A binder for this site has two chemical problems to solve at once: it must satisfy the backbone hydrogen bonds of a target β-strand, and it must cover the hydrophobic side chains on and around that strand, in a patch fringed with lysines. The target is OLC1v1008777C1, from Pentapetalae, and the binder is a 75-residue miniprotein.

Target sequence: MGKRLQKKPRILCLHGYGGSGQILEKMLKKWPEFVLTKMDLVYIDAPIVADKSSLIGRFDPPYFEWYKAFDHDLDQVNKSFDEAISDIEEQMIKLGPFDGVLGVSQGGGITGTLPGMQKQGVALTKVPKIKCVIIISGAKLGGLLFPSSPTTC

Starting binder: SDEYEVIVVDPDGDETVYELDEGTVVVIDTEAAIARVYRDGDTIIIEITYRDDFEGIDDHPPFIEGGVVTIFVND

Computed backbone of the complex, before any changes:
Amino acid sequence: MGKRLQKKPRILCLHGYGGSGQILEKMLKKWPEFVLTKMDLVYIDAPIVADKSSLIGRFDPPYFEWYKAFDHDLDQVNKSFDEAISDIEEQMIKLGPFDGVLGVSQGGGITGTLPGMQKQGVALTKVPKIKCVIIISGAKLGGLLFPSSPTTC
Amino acid sequence: SDEYEVIVVDPDGDETVYELDEGTVVVIDTEAAIARVYRDGDTIIIEITYRDDFEGIDDHPPFIEGGVVTIFVND
């Protein structure tokens, strides 16, 4: 076998409700250096400014959310979710190519849907096939719970 | 296929290797978190669920290189 350059995977990272790309970066920087150097982690902010955040006082604003998970109007929930997926695709084109996606809480729920939607041809049709996903749920940071449900981050 | 593996590294640095065949779920269950690793075709899925009483996001850090997932279990 001759020399083969293995490019470390480029991973788009999706924060939870009321978080931000910067906040998620701070959280993941707690991982050991030898883990962090194996992946090219890229962080983005969700497209909607969050009304509330459990992270106030622990992390600096601004705070964001991906979609309106708690809206009484299911059409608005679905519309904002579709808009989040479109925004993610635009970011993947702009900042990519990506090999995978990592998501925490609300971002984890989105991440879990991406490979299936891409395979079905209903989303992410303009970007390379997602080869891996990392879904993180239940995490606490500074005593604050990041539940596995998209109802809260 | 045959090149998909999960390597679990314990706090002593000891490695356990699992084949990651279609339909197989590798489960790493500790006091801090449960990690589940499986495939959907050629896509590798890593789910890490921290327990309600765990503080942080730093147990079971994973990385992926080719078809191999490496997960580190902290003490």
């Amino acid at each position: 076998m001759g020399k083969r350059l293995q490019k470390k995977p480029r991973i788009l990272c999706l924060h939870g409700y009321g978080g931000s790309g910067q906040i998620l970066e701070k959280m993941l920087k707690k991982w050991p250096e030898f883990v962090l150097t194996k992946m090219d982690l890229v962080y983005i902010d969700a497209p909607i400014v969050a009304d509330k955040s459990s992270l106030i006082g622990r992390f600096d604003p601004p705070y964001f959310e991906w979609y309106k998970a708690f809206d009484h109007d299911l059409d608005q929930v679905n519309k904002s979710f579709d808009e989040a997926i479109s925004d993610i695709e635009e970011q993947m084109i702009k900042l990519g190519p990506f090999d995978g996606v990592l998501g925490v809480s609300q971002g984890g729920g989105i991440t879990g849907t991406l490979p299936g939607m891409q395979k079905q041809g209903v989303a992410l049709t303009k970007v390379p096939k997602i080869k891996c996903v990392i879904i993180i749920s239940g995490a606490k940071l500074g005593g604050l719970l990041f539940p596995s449900s998209p109802t809260t981050c | 296929s045959d090149e998909y593996e999960v390597i679990v590294v314990d706090p002593d640095g000891d490695e356990t290797v699992y084949e990651l065949d279609e339909g197989t779920v590798v489960v790493i269950d500790t006091e801090a978190a449960i990690a589940r690793v499986y495939r959907d075709g050629d896509t590798i899925i890593i789910e890490i669920t921290y327990r309600d009483d765990f503080e942080g996001i730093d147990d079971h850090p994973p990385f992926i290189e080719g078809g191999v997932v490496t997960i580190f279990v902290n003490d």

Every structure and outcome here is computed, and none is measured.

At the start, binder residues 44 to 50 pair with the target backbone from K131 to S137. A binder loop follows, and the next strand lays P61, P62 and F63 against the target's surface around W31 and V35. Each variant makes replacements in the working design, meaning the best binder so far, and is compared with it. Only improvements are carried forward.

Would I46T/D53G make the complex more or less stable? Binder I46 pairs with the target strand and rests against its I134, while D53 grazes target K140. The prediction is far less stable, with no reliable pose. Polar threonine may suit the hydrophobic contact poorly, though the glycine could also loosen the loop.

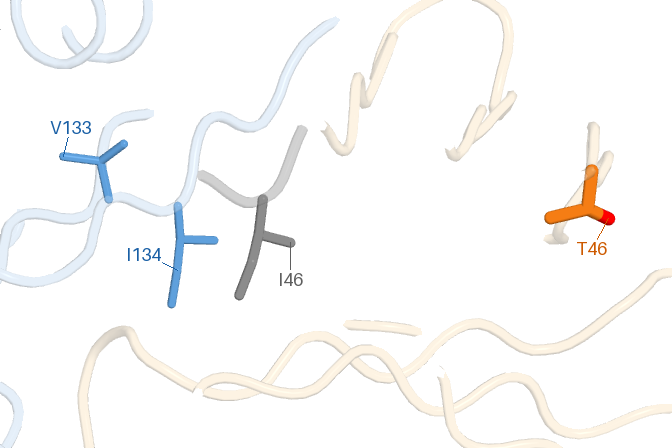
I46T is overlaid on the earlier pose near target V133 and I134, with the old side chain gray, the new one orange and target residues blue. These views use one predicted model apiece and draw its polar contacts as dashes; some don't hold up in repeat predictions, and the text doesn't count them.

What's the verdict on E55L, which removes a glutamate that hydrogen-bonds to the backbone of target G142 and G143? Unfavourable, with weaker predicted binding. Leucine finds no lasting partner, the binder shifts, and its loop loses backbone hydrogen bonds to target K140. A hydrocarbon side chain cannot accept hydrogen bonds, so the loop probably loses a tether.

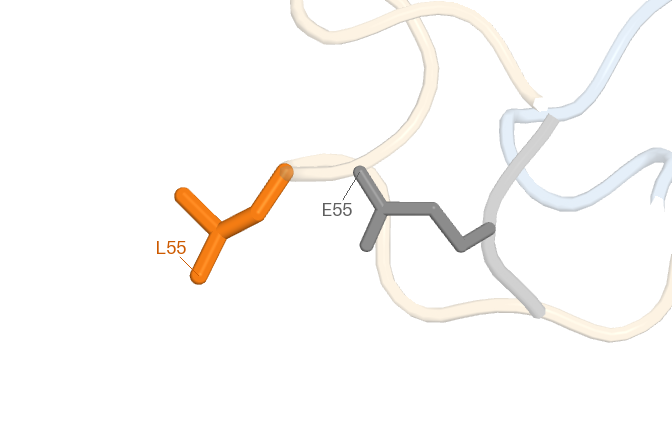
E55L is shown with the old binder overlaid on the new pose and no target residue close enough to draw.

Does binding rise after I46V/P62Q? Both original residues touch target I134, and P62 also meets target W31. No, predicted binding falls sharply. Valine keeps the same contacts, but glutamine makes no stable ones and the binder moves. A polar amide facing a hydrophobic patch is the likelier culprit, although neither replacement is tested alone.

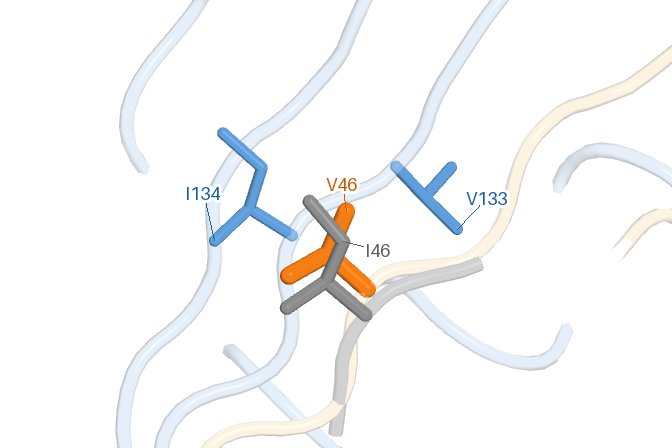
I46V is shown beside target V133 and I134.

Does I48M/F54E leave affinity intact? Binder I48 makes backbone bonds with target I135 and S137, and F54 only brushes target K140. Yes, predicted affinity is about the same, so the working design stays. Methionine keeps the pairing and reaches target I136, while glutamate finds no partner. Small gains and losses may cancel.

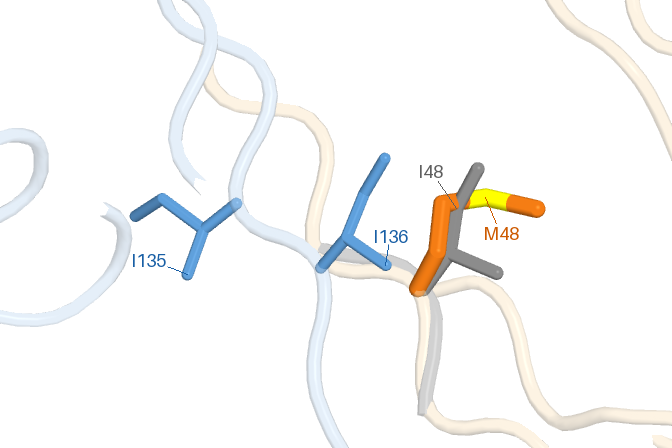
I48M is shown beside target I135 and I136.

Would the complex be more or less stable with Y50W? The tyrosine lies against target I136 and A139 and shares a backbone bond with target S137. Less stable, in the model. Tryptophan merely skims S137, and the displaced binder loses its salt bridge from D40 to target K119. The larger ring probably does not fit at this end of the strand.

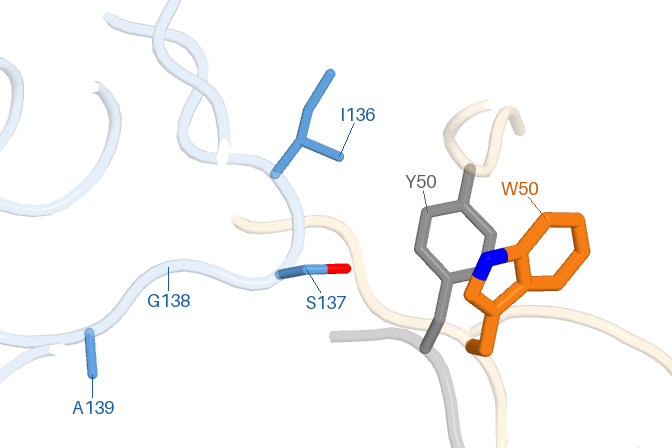
Y50W is shown with target I136, S137, G138 and A139.

What's the verdict on I45L/I48F, where I45 touches target V133 and I48 pairs with the target backbone? Unfavourable: predicted binding weakens. Both contacts survive and phenylalanine adds one with target I136, but binder Y50 leaves target A139 and binder I57 leaves target M27. The altered shapes may disturb neighbouring packing, so an added contact need not be a net gain.

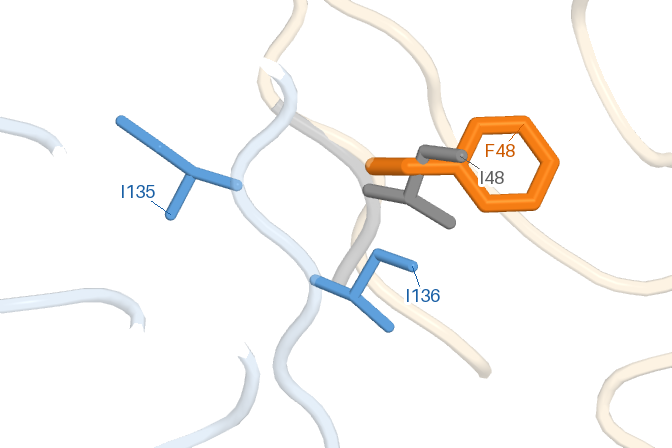
I48F is shown beside target I135 and I136.

Does binding rise after Y50R/G56D? The tyrosine covers target I136 and A139, and the glycine makes a backbone bond with target K140. No, computed binding falls steeply. Arginine scarcely reaches target S137, and the pose changes, with aspartate forming a salt bridge to target R58. That charge pair apparently cannot make up for losing the ring's packing, the glycine's flexibility, or both.

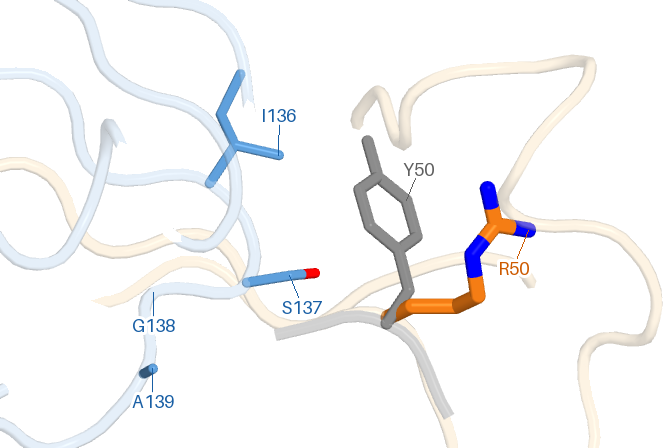
Y50R is shown with target I136, S137, G138 and A139.

Does I57L leave affinity intact? This loop isoleucine nestles among target M27, V104, I136 and A139, and its backbone bonds to target W31. No, predicted affinity drops. Leucine holds no consistent contact, the binder shifts, and loop bonds to target K140 disappear. The two side chains are isomers, so the position of the branch probably matters here.

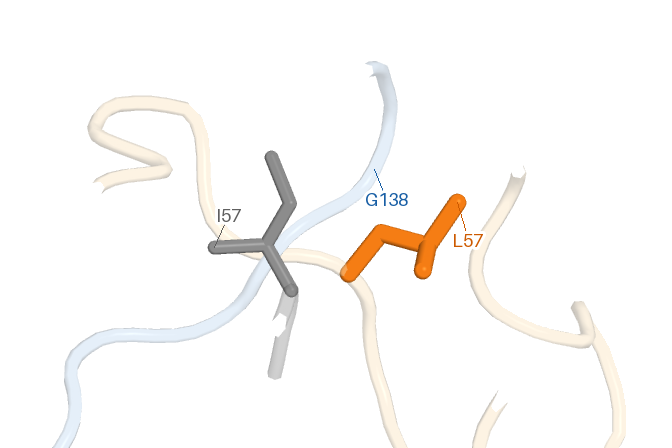
I57L is shown near target G138, with the old binder overlaid on the new pose.

Would E19D/I64V make the complex more or less stable? Binder E19 has no regular target partner, and I64 leans on target C132. More stable, by prediction, and this becomes the working design. Aspartate stays out of contact and valine still meets C132. Binder R51 gains a backbone bond to target K140, while binder T49 loses its bond to target S137. The smaller valine may ease the fit, but the contacts do not clearly explain the gain.

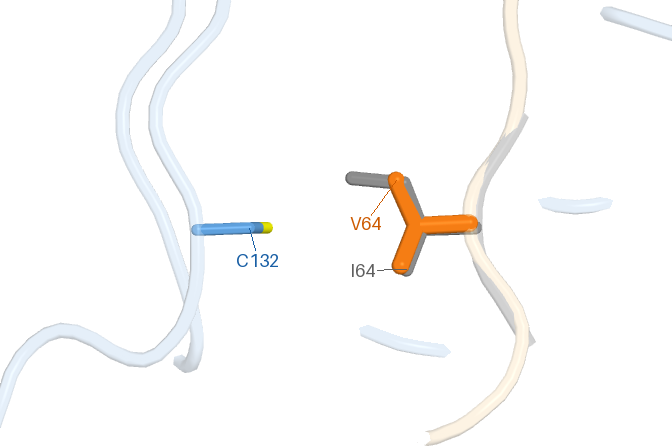
I64V is shown beside target C132.

What's the verdict on I45T/D58F, given that I45 rests on target V133 and D58 on target K30? Unfavourable, with weaker binding expected. Both contacts persist and phenylalanine also reaches target M27, but the pose shifts and binder Y50 comes away from target G138 and A139. The ring may pull the loop out of place, or threonine may cover V133 less well.

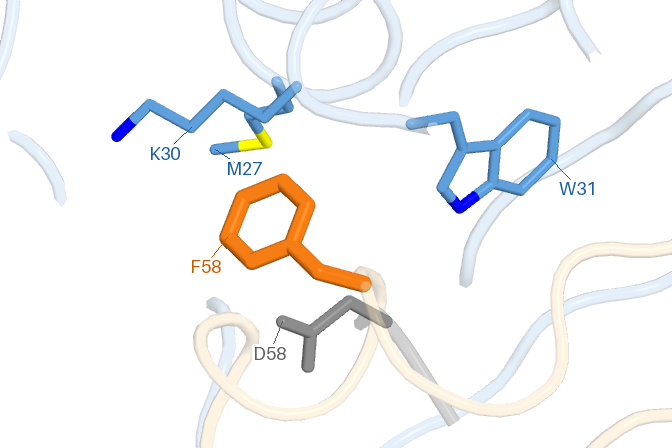
D58F is shown with target M27, K30 and W31.

Does binding rise after D42R/F54V? Binder D42 lightly touches target K129 and K131, as F54 does target K140. No, predicted binding falls a long way, and no trustworthy pose emerges. Arginine near these lysines could be repelled, though the valine's share cannot be separated out.

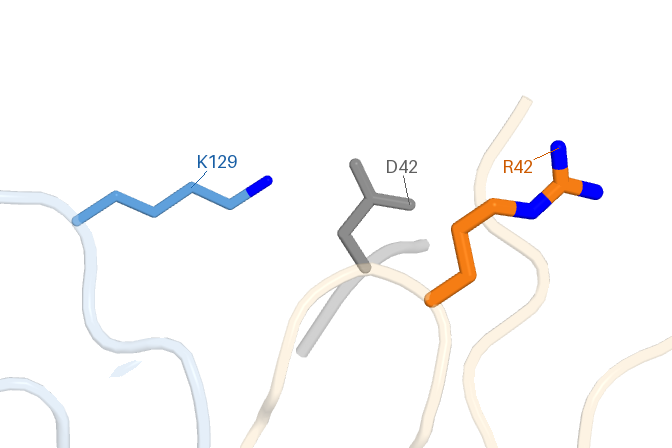
D42R is overlaid on the earlier pose near target K129.

Does E55Q/E65K leave affinity intact? Binder E55 hydrogen-bonds to the backbone of target G142, and E65 grazes target K38. No, modelled affinity drops greatly. In a changed pose, glutamine only brushes target K140 and G143, and lysine has no stable partner. Making the binder less negative plausibly works against it on this lysine-rich surface.

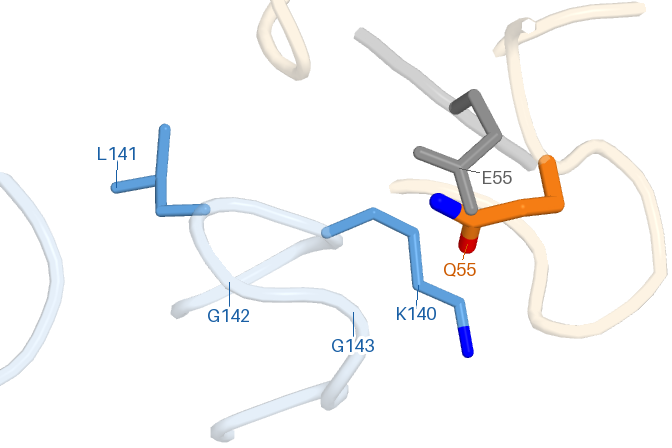
E55Q is shown with target K140, L141, G142 and G143.

Would the complex be more or less stable with T43E/P62V? Binder T43 touches target P115 and K131 and bonds to the backbone of target I130, while P62 sits against target W31 and I134. It is predicted to be more stable, and both replacements join the working design. Glutamate retains only the P115 contact, valine keeps both of proline's partners, and binder D52 gains a salt bridge to target K140. Valine's preference for strands may help, as may the extra negative charge.

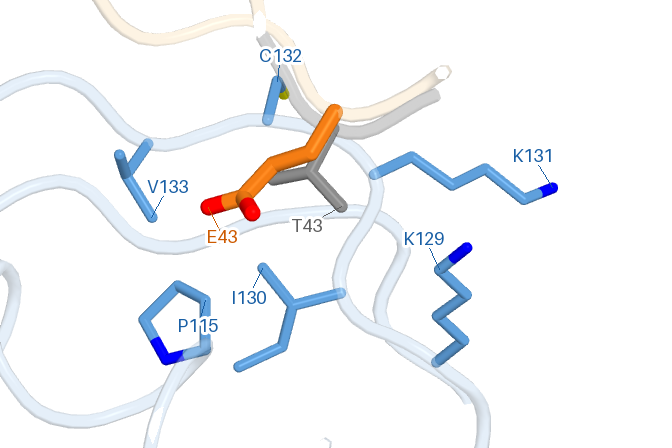
T43E is shown with target P115 and the stretch from K129 to V133.

What's the verdict on D40E/D52T, which replaces the aspartates that form salt bridges with target K119 and K140, respectively? Unfavourable: computed binding is weaker. Glutamate makes no lasting contact, and threonine only grazes K140. The lost bridges are the likely cause, and position 40 suggests that keeping a charge is not enough when its reach changes.

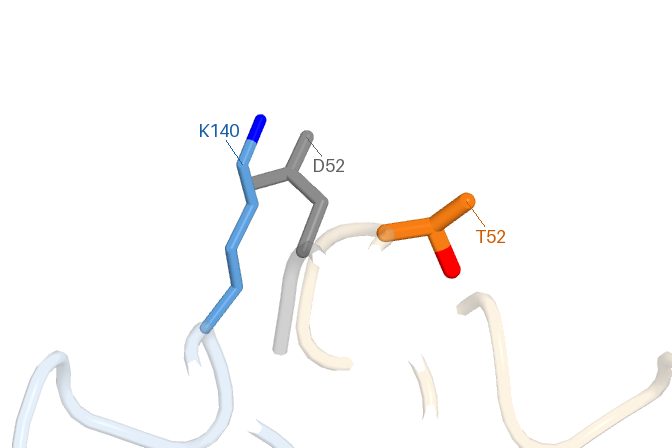
D52T is shown beside target K140.

Does binding rise after F54L/D58E? In the working design, F54 now lies against target V104, S105, I136 and S137, and D58 touches target K30. No, predicted binding stays about level, and the variant is set aside. Leucine meets target M27 and V104, while glutamate keeps the K30 contact. Each preserves the original's general chemistry, which may be enough.

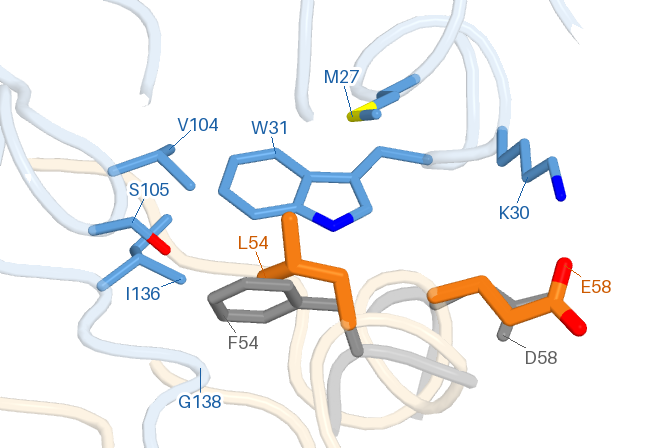
F54L/D58E is shown with target residues including M27, K30, V104 and I136.

Does I46F/I57M leave affinity intact? Binder I46 pairs with the target strand and touches its I134, and the backbone of I57 bonds to target W31. No, predicted affinity drops sharply, and the model cannot place the binder with confidence. Phenylalanine may crowd the paired strands, or methionine may lack the branching that seems to suit position 57.

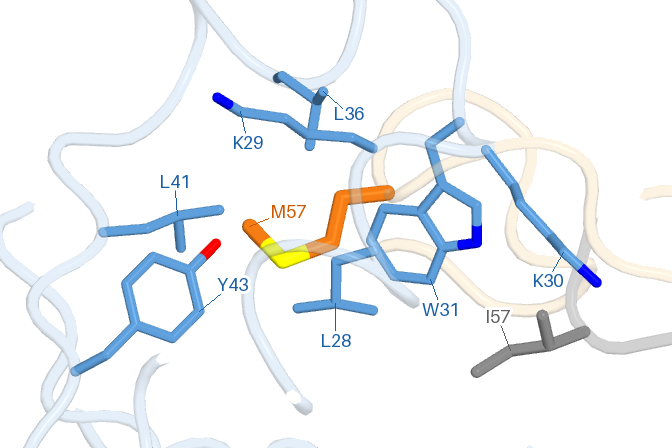
I57M is overlaid on the earlier pose among target residues including L28, K29, K30 and W31.

Would V62F/V64A make the complex more or less stable? Binder V62 covers target W31 and I134, and V64 skims several target residues, including C132. Far less stable, the model predicts. The binder repositions, leaving phenylalanine without a regular partner and alanine against target P32. The ring is probably too large for the valine's space, though trimming position 64 may contribute.

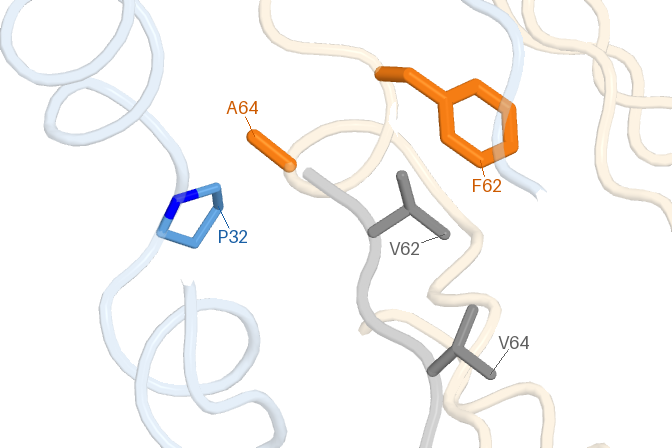
V62F/V64A is shown near target P32, with the old binder overlaid on the new pose.

What's the verdict on P61A, at a proline that touches target W31, P32 and V35? Neutral: predicted binding is essentially unchanged, and proline stays. Alanine loses P32 but keeps W31 and V35, and binder Y50 and H60 gain hydrogen bonds to target W31. A small nonpolar side chain appears sufficient here.

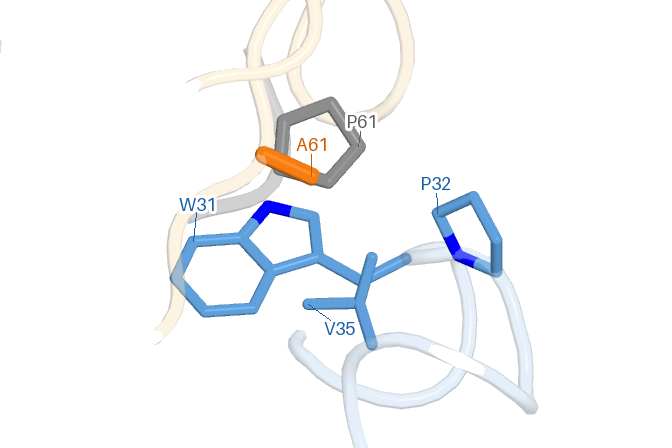
P61A is shown with target W31, P32 and V35.

Does binding rise after H60L, where the histidine only brushes target W31? Yes, predicted binding rises, and the replacement is kept. Leucine touches W31 just as lightly, but binder D53 gains a backbone bond with target A139 and binder I57 takes over from D58 against target K30. The salt bridge from binder D52 to target K140 is lost. The benefit is probably indirect, through a resettled loop.

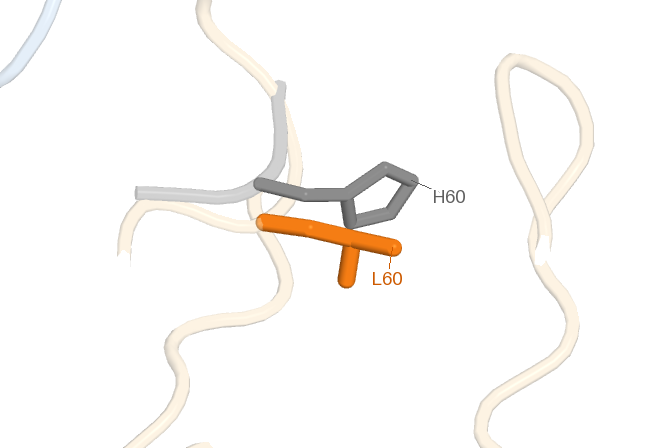
H60L is shown with no target residue close enough to draw.

The best design overall carries E19D/T43E/H60L/P62V/I64V. It is predicted to bind far better than the starting binder, and its interface is modelled with confidence.

Final binder: SDEYEVIVVDPDGDETVYDLDEGTVVVIDTEAAIARVYRDGDEIIIEITYRDDFEGIDDLPVFVEGGVVTIFVND

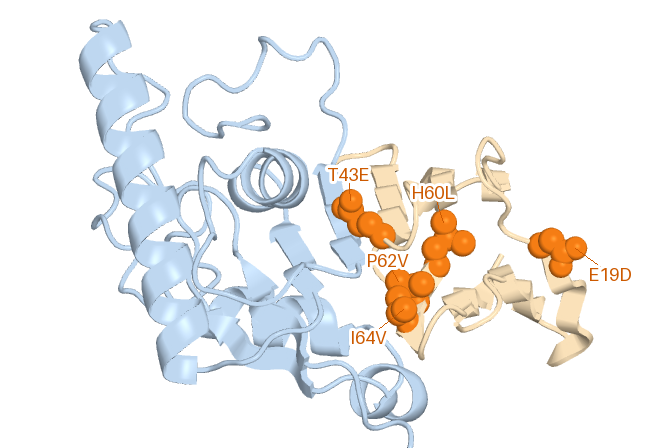
The whole final complex is shown with the target pale blue, the binder pale orange and the side chains that differ from the start as orange spheres.

For this target, the predictions favour a binder strand at positions 44 to 50 that pairs with the target backbone from K131 to A139, with isoleucine at 46 against target I134 and tyrosine at 50 against target I136. They favour compact nonpolar side chains at binder positions 61 and 62 over target W31, with binder F63 and F72 covering the helix around target V35. Leucine is preferred to histidine at binder position 60, and valine serves at 64.

In the binder's loop, the best models keep isoleucine at 57, glutamate at 55 and a hydrophobic residue at 54, which ends up near target M27 and V104. At the rim, binder D40 and D42 pair with target K119 and K129.

The predictions argue against tryptophan at binder position 50 and leucine at 55 or 57. Less certainly, because the evidence comes from paired replacements, they also argue against polar or bulky residues at 46 and 62, and against adding positive charge near the target's lysines.